The target is a DUF3885 domain-containing protein from Bacillaceae: MSEKTVNHKPRPLMSVSPRLYRYITEELENQYRIHSYDLQLHAIQQEDGIQVLLLFGDNFDHQKKQYFSQEELEDNQALSTFIEEVGEECKKVMIDDYFNRMAP

The starting binder is a nanobody (VHH), numbered sequentially along its chain: QVQLQESGGGLVQPGGSLRLSCAASGDIDSILAVGWYRQSPGKQRELVATIFSFGETFHVYSVKGRFTISRENAKNAWYLQMNSLKPEDTGVYYCHATLVLNRESWGQGTQVTVSS

Backbone model:
Amino acid sequence: MSEKTVNHKPRPLMSVSPRLYRYITEELENQYRIHSYDLQLHAIQQEDGIQVLLLFGDNFDHQKKQYFSQEELEDNQALSTFIEEVGEECKKVMIDDYFNRMAP
Amino acid sequence: QVQLQESGGGLVQPGGSLRLSCAASGDIDSILAVGWYRQSPGKQRELVATIFSFGETFHVYSVKGRFTISRENAKNAWYLQMNSLKPEDTGVYYCHATLVLNRESWGQGTQVTVSS
Repeated sequence: MSEKTVNHKPRPLMSVSPRLYRYITEELENQYRIHSYDLQLHAIQQEDGIQVLLLFGDNFDHQKKQYFSQEELEDNQALSTFIEEVGEECKKVMIDDYFNRMAP
Repeated sequence: QVQLQESGGGLVQPGGSLRLSCAASGDIDSILAVGWYRQSPGKQRELVATIFSFGETFHVYSVKGRFTISRENAKNAWYLQMNSLKPEDTGVYYCHATLVLNRESWGQGTQVTVSS
């Protein structure tokens, strides 16, 4: 745990930034057909931005983590890149988890 | 909890077609993937086809081009369209769901018999 932040404990993203939560979940649904119930989103609020933690997979044991400065949140480039990376990885992990689970 | 009920099995001649249905009830939003599995006499249960919650599908080589898995978006139902059936397709077909938190559910099975 970091002792340098005002709040280092992850909280639900919906509680920290409902607008960011809706943007990420709606983009993943629209572009990748990944549903909000396939994900858990957490955040750590920091001084000049927010660290987003997105969990997925059979036991929500796969994680994508990215820090966004306030400037990056206002410019959709970093968010678009993150959403694309999550969308592709989430599908791959869900497929791999299925075949690993059903093979052994 | 999710409960699965298969239907649509039966006796059909080689070259014929059947459509299997799988109806789900309960916590549908926890389903990650639905698959059809089959068990032939004296063999282990084997995967036939899978459809993931995000819509992508997988079919094993022996049925590719003949079988198609699909989902009915307006219903809690999945289908296996089986065309060009062969005697080696004979077996009990099971609907299976994988769910979040490492859970799963099986249907009771439906018999498919392909014979002259």

All structures here are computed, so every effect on binding is a prediction rather than a measurement.

Q: What do D29E, F58Y and V100R do to the starting design? Binder Asp29 rests against target Tyr37 and binder Phe58 against target Phe99, while binder Val100 grazes target Asp58 and Phe60.

A: Predicted binding is about the same, so the start remains the working design. Arg100 forms a salt bridge with target Asp38, both it and Glu29 hydrogen-bond to target Tyr37, and Tyr58 still meets target Phe99. Binder Leu101, however, lets go of target Asp58 and Phe60, which may cancel the gains.

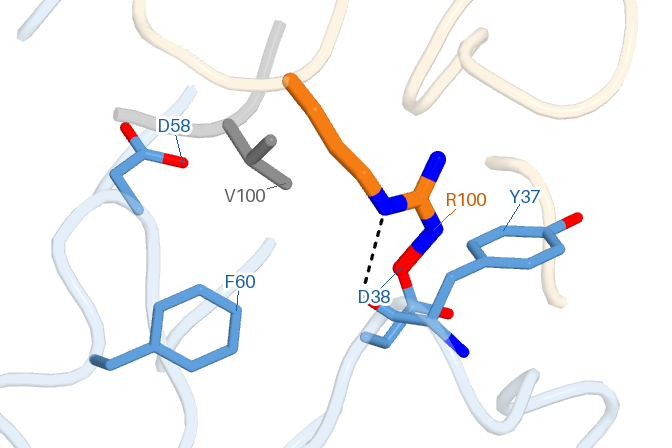
V100R is shown with the old side chain in gray, the new one in orange, and target Tyr37, Asp38, Asp58 and Phe60 in blue. These views use one predicted model apiece and draw its polar contacts as dashes; the description keeps to bonds found in a majority of the models.

Q: How does a candidate with L32F and E56N fare? Binder Leu32 only brushes target Asp38, Asp58 and Met94, and binder Glu56 has a salt bridge with target Lys91.

A: It is a poorer predicted binder and is dropped. Phe32 settles against target Met94 and Tyr98, and Asn56 against target Ile95. The salt bridge goes, and binder Phe54 loses target Arg33 and Met94. These losses may outweigh the new packing in this combination.

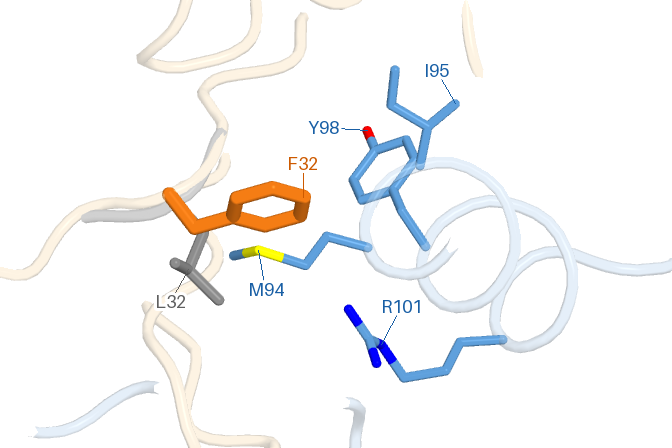
L32F appears with target Met94, Ile95, Tyr98 and Arg101, the old binder laid onto the new pose.

Q: What follows from G35D, S53N and F54T? Binder Gly35 skims target Tyr98, and binder Ser53 skims target Arg33, His35, Asp38 and Met94. Binder Phe54, in CDR2, lies against target Arg33, Lys91, Met94 and Ile95.

A: Predicted affinity falls sharply, and the working design stands. No reliable pose emerges. Threonine probably cannot cover the surface that the phenyl ring does, and a charge at binder position 35 may be hard to bury.

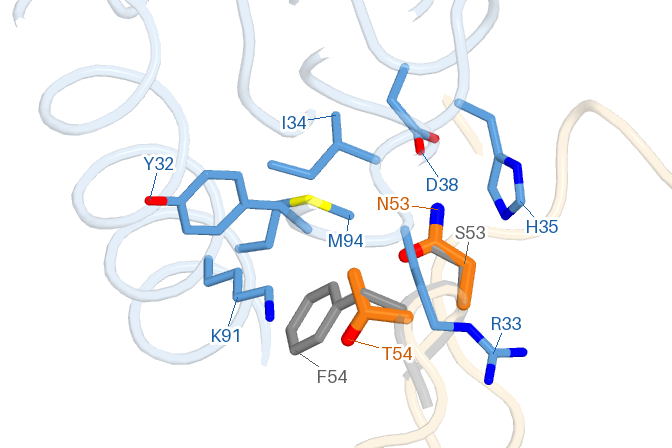
F54T and S53N are laid onto the earlier design's pose, near target Arg33, His35, Lys91 and Met94.

Q: What if L32F is paired with S53Y? Binder Leu32 in CDR1 and Ser53 in CDR2 both make only glancing contact around target Asp38 and Met94.

A: Predicted binding is stronger, and this candidate becomes the working design. Phe32 presses on target Met94 and Tyr98. Tyr53 lies against target His35 and Asp38, hydrogen-bonding to the His35 backbone and to Asp38. The larger rings seem to fill underused space, enough to offset lost hydrogen bonds from binder Tyr37 and Thr50 to target Tyr98.

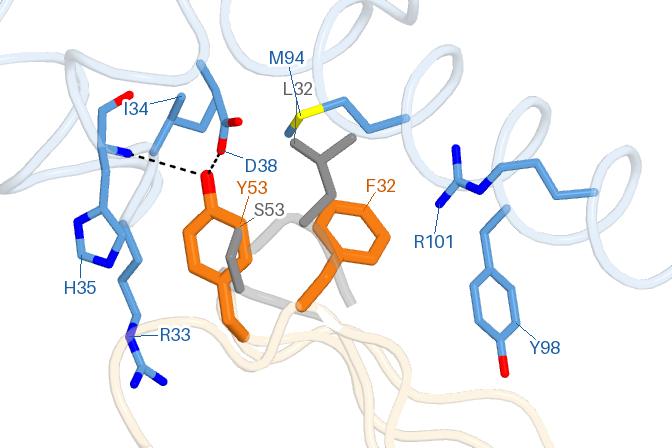
S53Y and L32F are drawn with target His35, Asp38, Met94 and Tyr98.

Q: How do F32H, T50S and Y53W compare? Binder Phe32 covers target Met94 and Tyr98, binder Thr50 also meets that tyrosine, and binder Tyr53 bonds to target His35 and Asp38.

A: The candidate is far inferior by the score and is set aside. His32 keeps only target Met94, while Trp53 shifts to target Tyr32, Arg33, Ile34 and Met94 without the tyrosine's hydrogen bonds. Ser50 gains a hydrogen bond to target Tyr98, apparently too little to compensate.

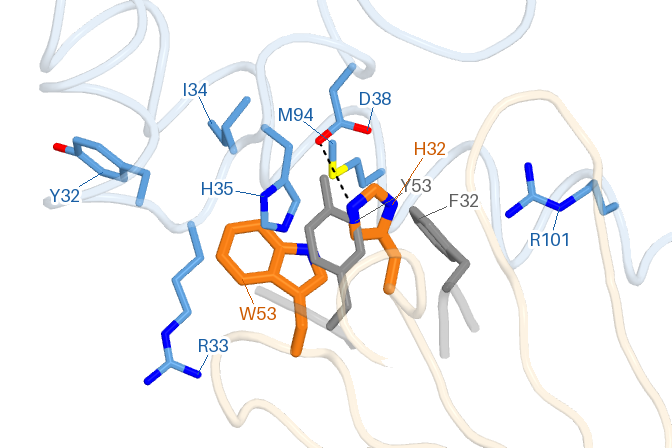
Y53W and F32H are shown beside target Tyr32, Arg33, Ile34, His35, Asp38 and Met94.

Q: What about V100T and N102D in CDR3? Binder Val100 has no lasting contact with the target, and binder Asn102 just reaches target Arg101.

A: The predicted effect is strongly negative, so neither is kept. Thr100 meets target Tyr37, but Asp102 forms no salt bridge with target Arg101. Binder Tyr53 loses its bond to the target His35 backbone, and binder Phe54 loses target Met94, so the cost may arise indirectly in CDR2.

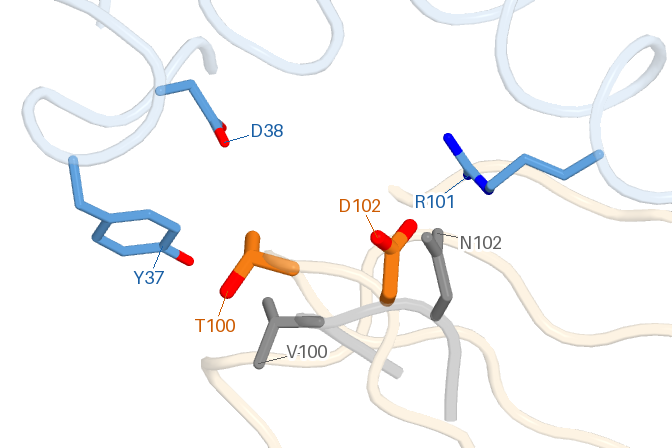
V100T and N102D appear with target Tyr37, Asp38 and Arg101.

Q: What comes of E56N, R103S and E104Q? Binder Glu56 touches target Ile95 and pairs with target Lys91. Binder Arg103 has no steady partner, and binder Glu104 grazes target Met102.

A: Predicted affinity rises, and all three substitutions enter the working design. Asn56 keeps target Ile95 without the salt bridge, while Ser103 and Gln104 gain no contacts. Binder Tyr53 trades its hydrogen bonds for one to the target Arg33 backbone and adds packing against target Arg33 and Met94. That reseating may help, but the contacts do not single out a substitution.

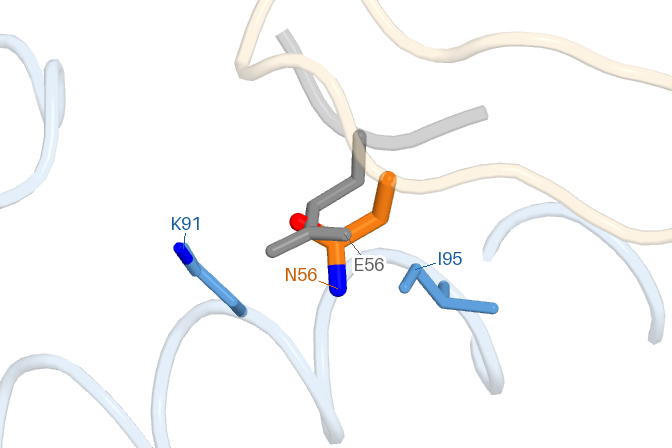
E56N is shown with target Lys91 and Ile95.

Q: What happens when F32Y and Y53F add a hydroxyl to one ring and remove it from the other? Binder Phe32 sits on target Met94 and Tyr98, and binder Tyr53 bonds to the target Arg33 backbone.

A: This is a much poorer predicted binder, with no dependable pose, and it is discarded. Phe53 cannot make a side-chain hydrogen bond, and the hydroxyl of binder Tyr32 may crowd a nonpolar contact. Either could be responsible.

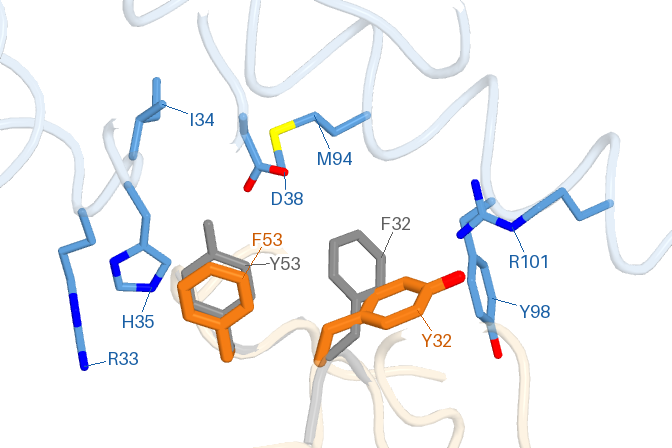
Y53F and F32Y are laid onto the earlier design's pose, with target Arg33, His35, Met94 and Tyr98.

Q: And A33M, Y53F and F58G? Binder Ala33 touches target Tyr98, binder Tyr53 engages target Arg33, His35 and Met94, and binder Phe58 meets target Phe99.

A: Predicted binding is far weaker, and nothing is carried forward. The binder cannot be placed with confidence. Methionine may be too long for the alanine's space, while the other substitutions remove a hydrogen-bonding group and an aromatic contact.

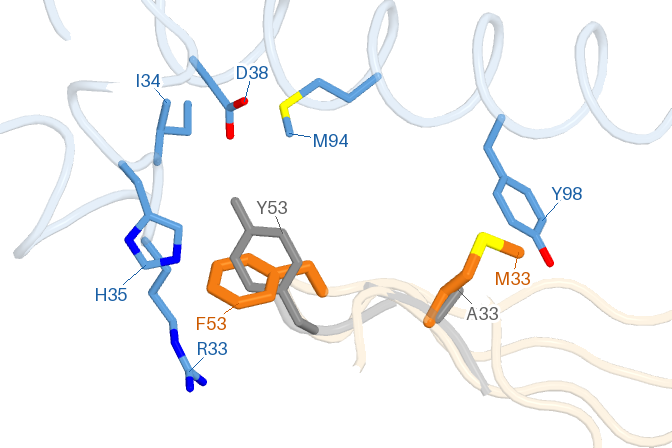
Y53F and A33M are overlaid on the earlier design's pose beside target Arg33, His35, Met94 and Tyr98.

Q: How do the aliphatic substitutions F32V, N56L and F58I perform? Binder Phe32 contacts target Met94 and Tyr98, binder Asn56 target Ile95, and binder Phe58 target Phe99.

A: By the score, the candidate is greatly inferior, and the working design holds. Its pose is uncertain, but smaller branched side chains probably lack the reach and flat faces that the two rings offer this target helix.

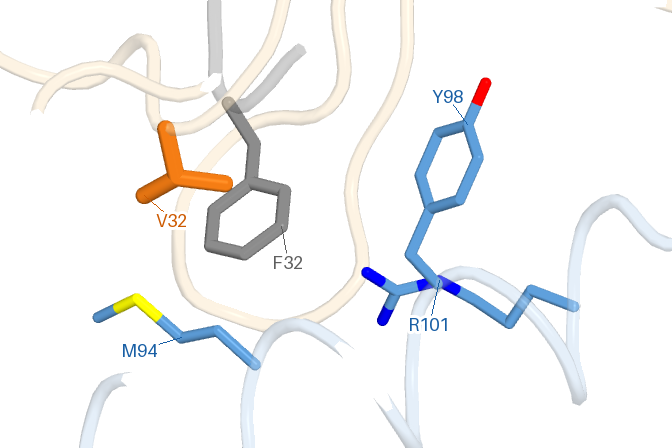
F32V is drawn with target Met94, Tyr98 and Arg101.

Q: What is the effect of Y53G with T98L? Binder Tyr53 spans target Arg33, His35 and Met94, and binder Thr98 in CDR3 touches and hydrogen-bonds to target Tyr98.

A: Predicted affinity falls steeply, and the pair is rejected. There is no trustworthy pose to inspect. Glycine removes the whole ring and leucine has no hydroxyl, so two anchoring points may be lost together.

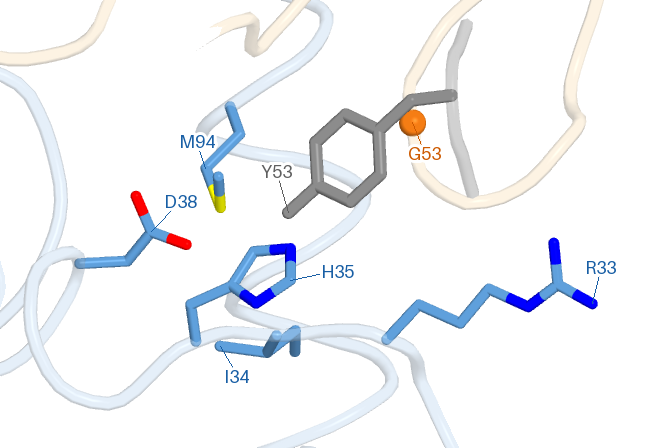
Y53G appears with target Arg33, Ile34, His35, Asp38 and Met94.

Q: What if F32L and Y53S restore two starting residues, alongside N56D? Binder Phe32 and Tyr53 share target Met94 and reach target Tyr98 and Arg33 respectively, while binder Asn56 rests on target Ile95.

A: The predicted effect is large and negative, so the rings stay. All three new side chains make only faint contact. Binder Tyr37, in the framework, regains target Tyr98 and Met102, but this seems a poor exchange for the packing around target Met94.

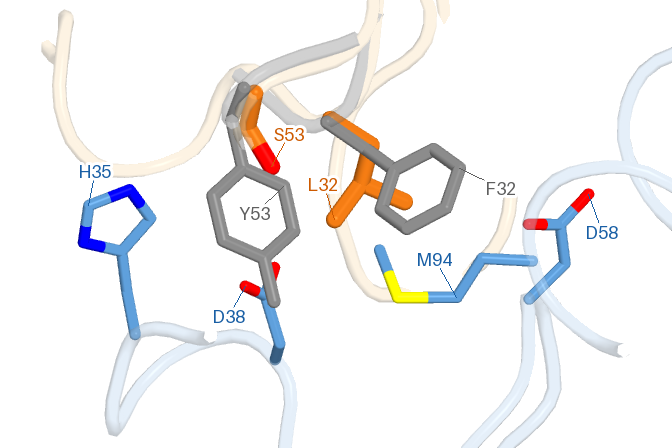
Y53S and F32L are shown with target His35, Asp38, Asp58 and Met94, the old binder laid onto the new pose.

Q: Where do Y53D, F54I and N102Q lead? Binder Tyr53 bonds to the target Arg33 backbone, binder Phe54 covers target Lys91, Met94 and Ile95, and binder Asn102 now hydrogen-bonds to target Arg101.

A: They give a far poorer predicted binder, which is not kept. No clear pose is found. Losing neighboring rings probably strips much of the CDR2 packing, and Asp53 could bring a negative charge close to target Asp38.

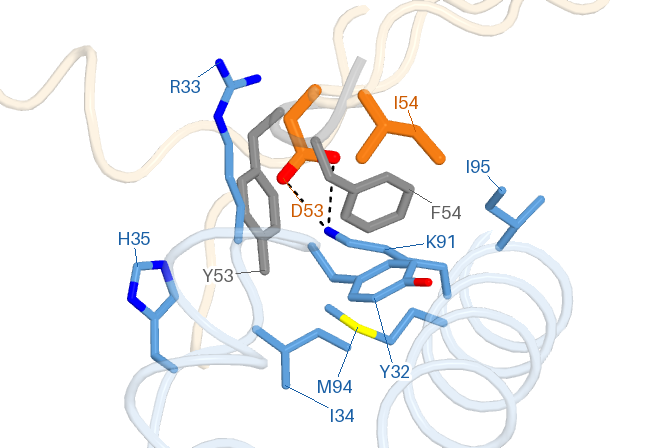
Y53D and F54I are drawn among target Arg33, His35, Lys91, Met94 and Ile95.

Q: How does Y53S fare with N56D and N102D? Binder Tyr53 lies across target Arg33, His35 and Met94, binder Asn56 touches target Ile95, and binder Asn102 bonds to target Arg101.

A: Predicted binding is much weaker, leaving the working design unchanged. Asp56 and Asp102 form salt bridges with target Lys91 and Arg101 respectively, but Asp102 also sits near the like charge of target Asp58. Ser53 hardly reaches target Arg33. The new ion pairs apparently cannot repay that repulsion and the missing ring.

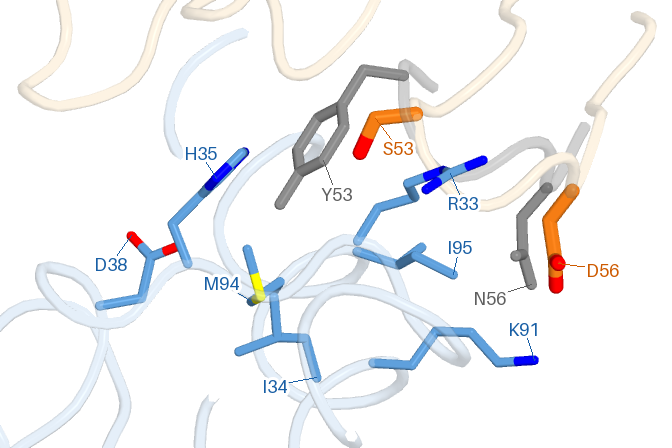
Y53S and N56D appear beside target Arg33, His35, Lys91, Met94 and Ile95.

Q: What do A33L, Y53E and F54M bring? Binder Ala33 sits against target Tyr98, binder Tyr53 against target Arg33, His35 and Met94, and binder Phe54 against target Lys91, Met94 and Ile95.

A: The candidate is far inferior by the score and is dropped, with its pose unresolved. Leucine may crowd target Tyr98, and flexible glutamate and methionine are probably poor replacements for two rigid rings.

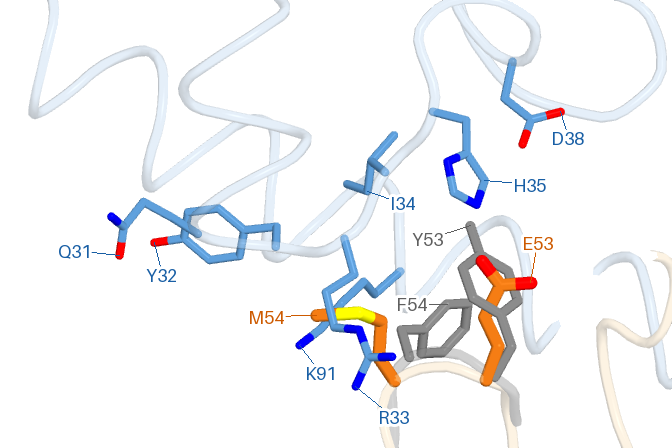
Y53E and F54M are laid onto the earlier design's pose, near target Arg33, His35, Asp38 and Lys91.

Q: What results from Y53R and F58L? Binder Tyr53 bonds to the target Arg33 backbone and leans on target Arg33, His35 and Met94, while binder Phe58 meets target Phe99.

A: Predicted affinity falls a long way, and neither substitution is adopted. Arg53 keeps the backbone bond and target His35, adding a salt bridge with target Asp38, and Leu58 still touches target Phe99. The cost may lie in position 53's lost packing against target Arg33 and Met94, or in binder Thr98's lost hydrogen bond.

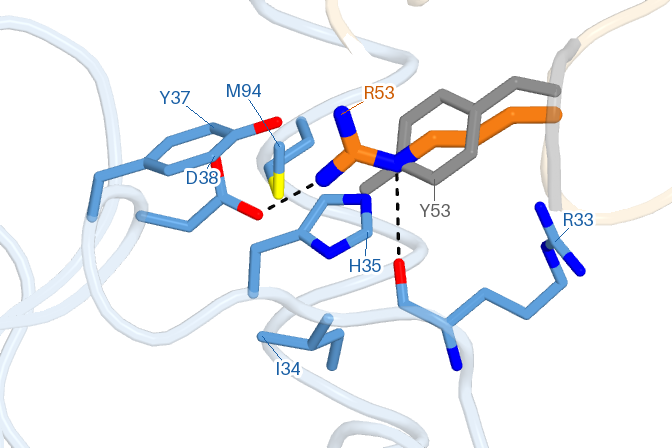
Y53R is shown with target Arg33, His35, Tyr37, Asp38 and Met94.

Q: What does Y53S do alongside Q104H? Binder Tyr53 contacts target Arg33, His35 and Met94, whereas binder Gln104 only brushes target Met102.

A: The predicted effect is heavily negative, and the working design is retained. Ser53 scarcely meets target Arg33, His104 has no steady contact, and binder Thr98 loses its hydrogen bond to target Tyr98. Since position 104 is peripheral, the missing tyrosine is the likelier cause, though it is not tested alone.

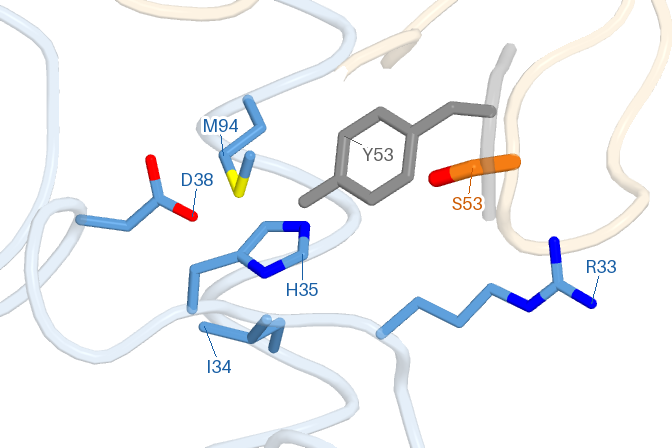
Y53S is drawn with target Arg33, Ile34, His35, Asp38 and Met94.

The best design overall carries L32F, S53Y, E56N, R103S and E104Q. It is a far better predicted binder than the start, and its interface is modeled with confidence.

Its sequence is: QVQLQESGGGLVQPGGSLRLSCAASGDIDSIFAVGWYRQSPGKQRELVATIFYFGNTFHVYSVKGRFTISRENAKNAWYLQMNSLKPEDTGVYYCHATLVLNSQSWGQGTQVTVSS

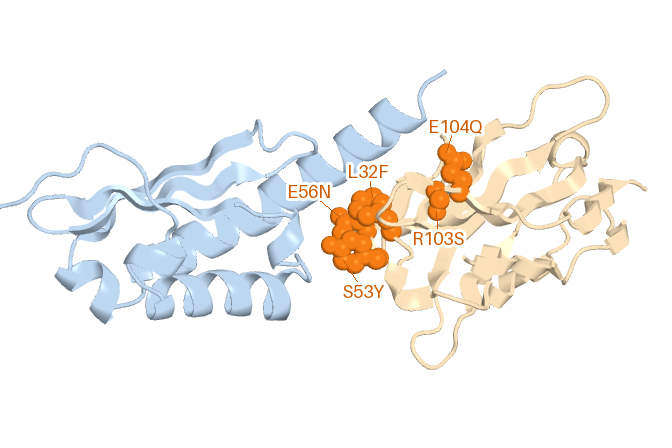
The whole final complex shows the target in pale blue and the binder in pale orange, with side chains that differ from the start as orange spheres.

Q: What does this target want from a binder?

A: The predictions favor aromatic coverage of the target's helical face from Lys91 to Phe99. Binder Phe32 takes target Met94 and Tyr98, and binder Phe52 takes target Ile95, Tyr98 and Phe99. Binder Phe54 covers target Lys91, Met94 and Ile95, and binder Phe58 meets target Phe99. At binder position 53 they favor tyrosine, which both links target Met94 to the loop at Arg33 and His35 and hydrogen-bonds to that loop's backbone.

Around these rings, the favored side chains are small or neutral and polar. Binder Ala33 fits against target Tyr98 and binder Asn56 against target Ile95, while binder Thr98 and Asn102 hydrogen-bond to target Tyr98 and Arg101 respectively.

The predictions disfavor candidates that replace binder Phe32 or Tyr53, remove the rings at 54 or 58, enlarge Ala33, or put aspartate at 102. No candidate that adds a salt bridge improves predicted binding. Because the substitutions come in groups, these preferences are inferences, and the best supported is keeping the tyrosine at binder position 53.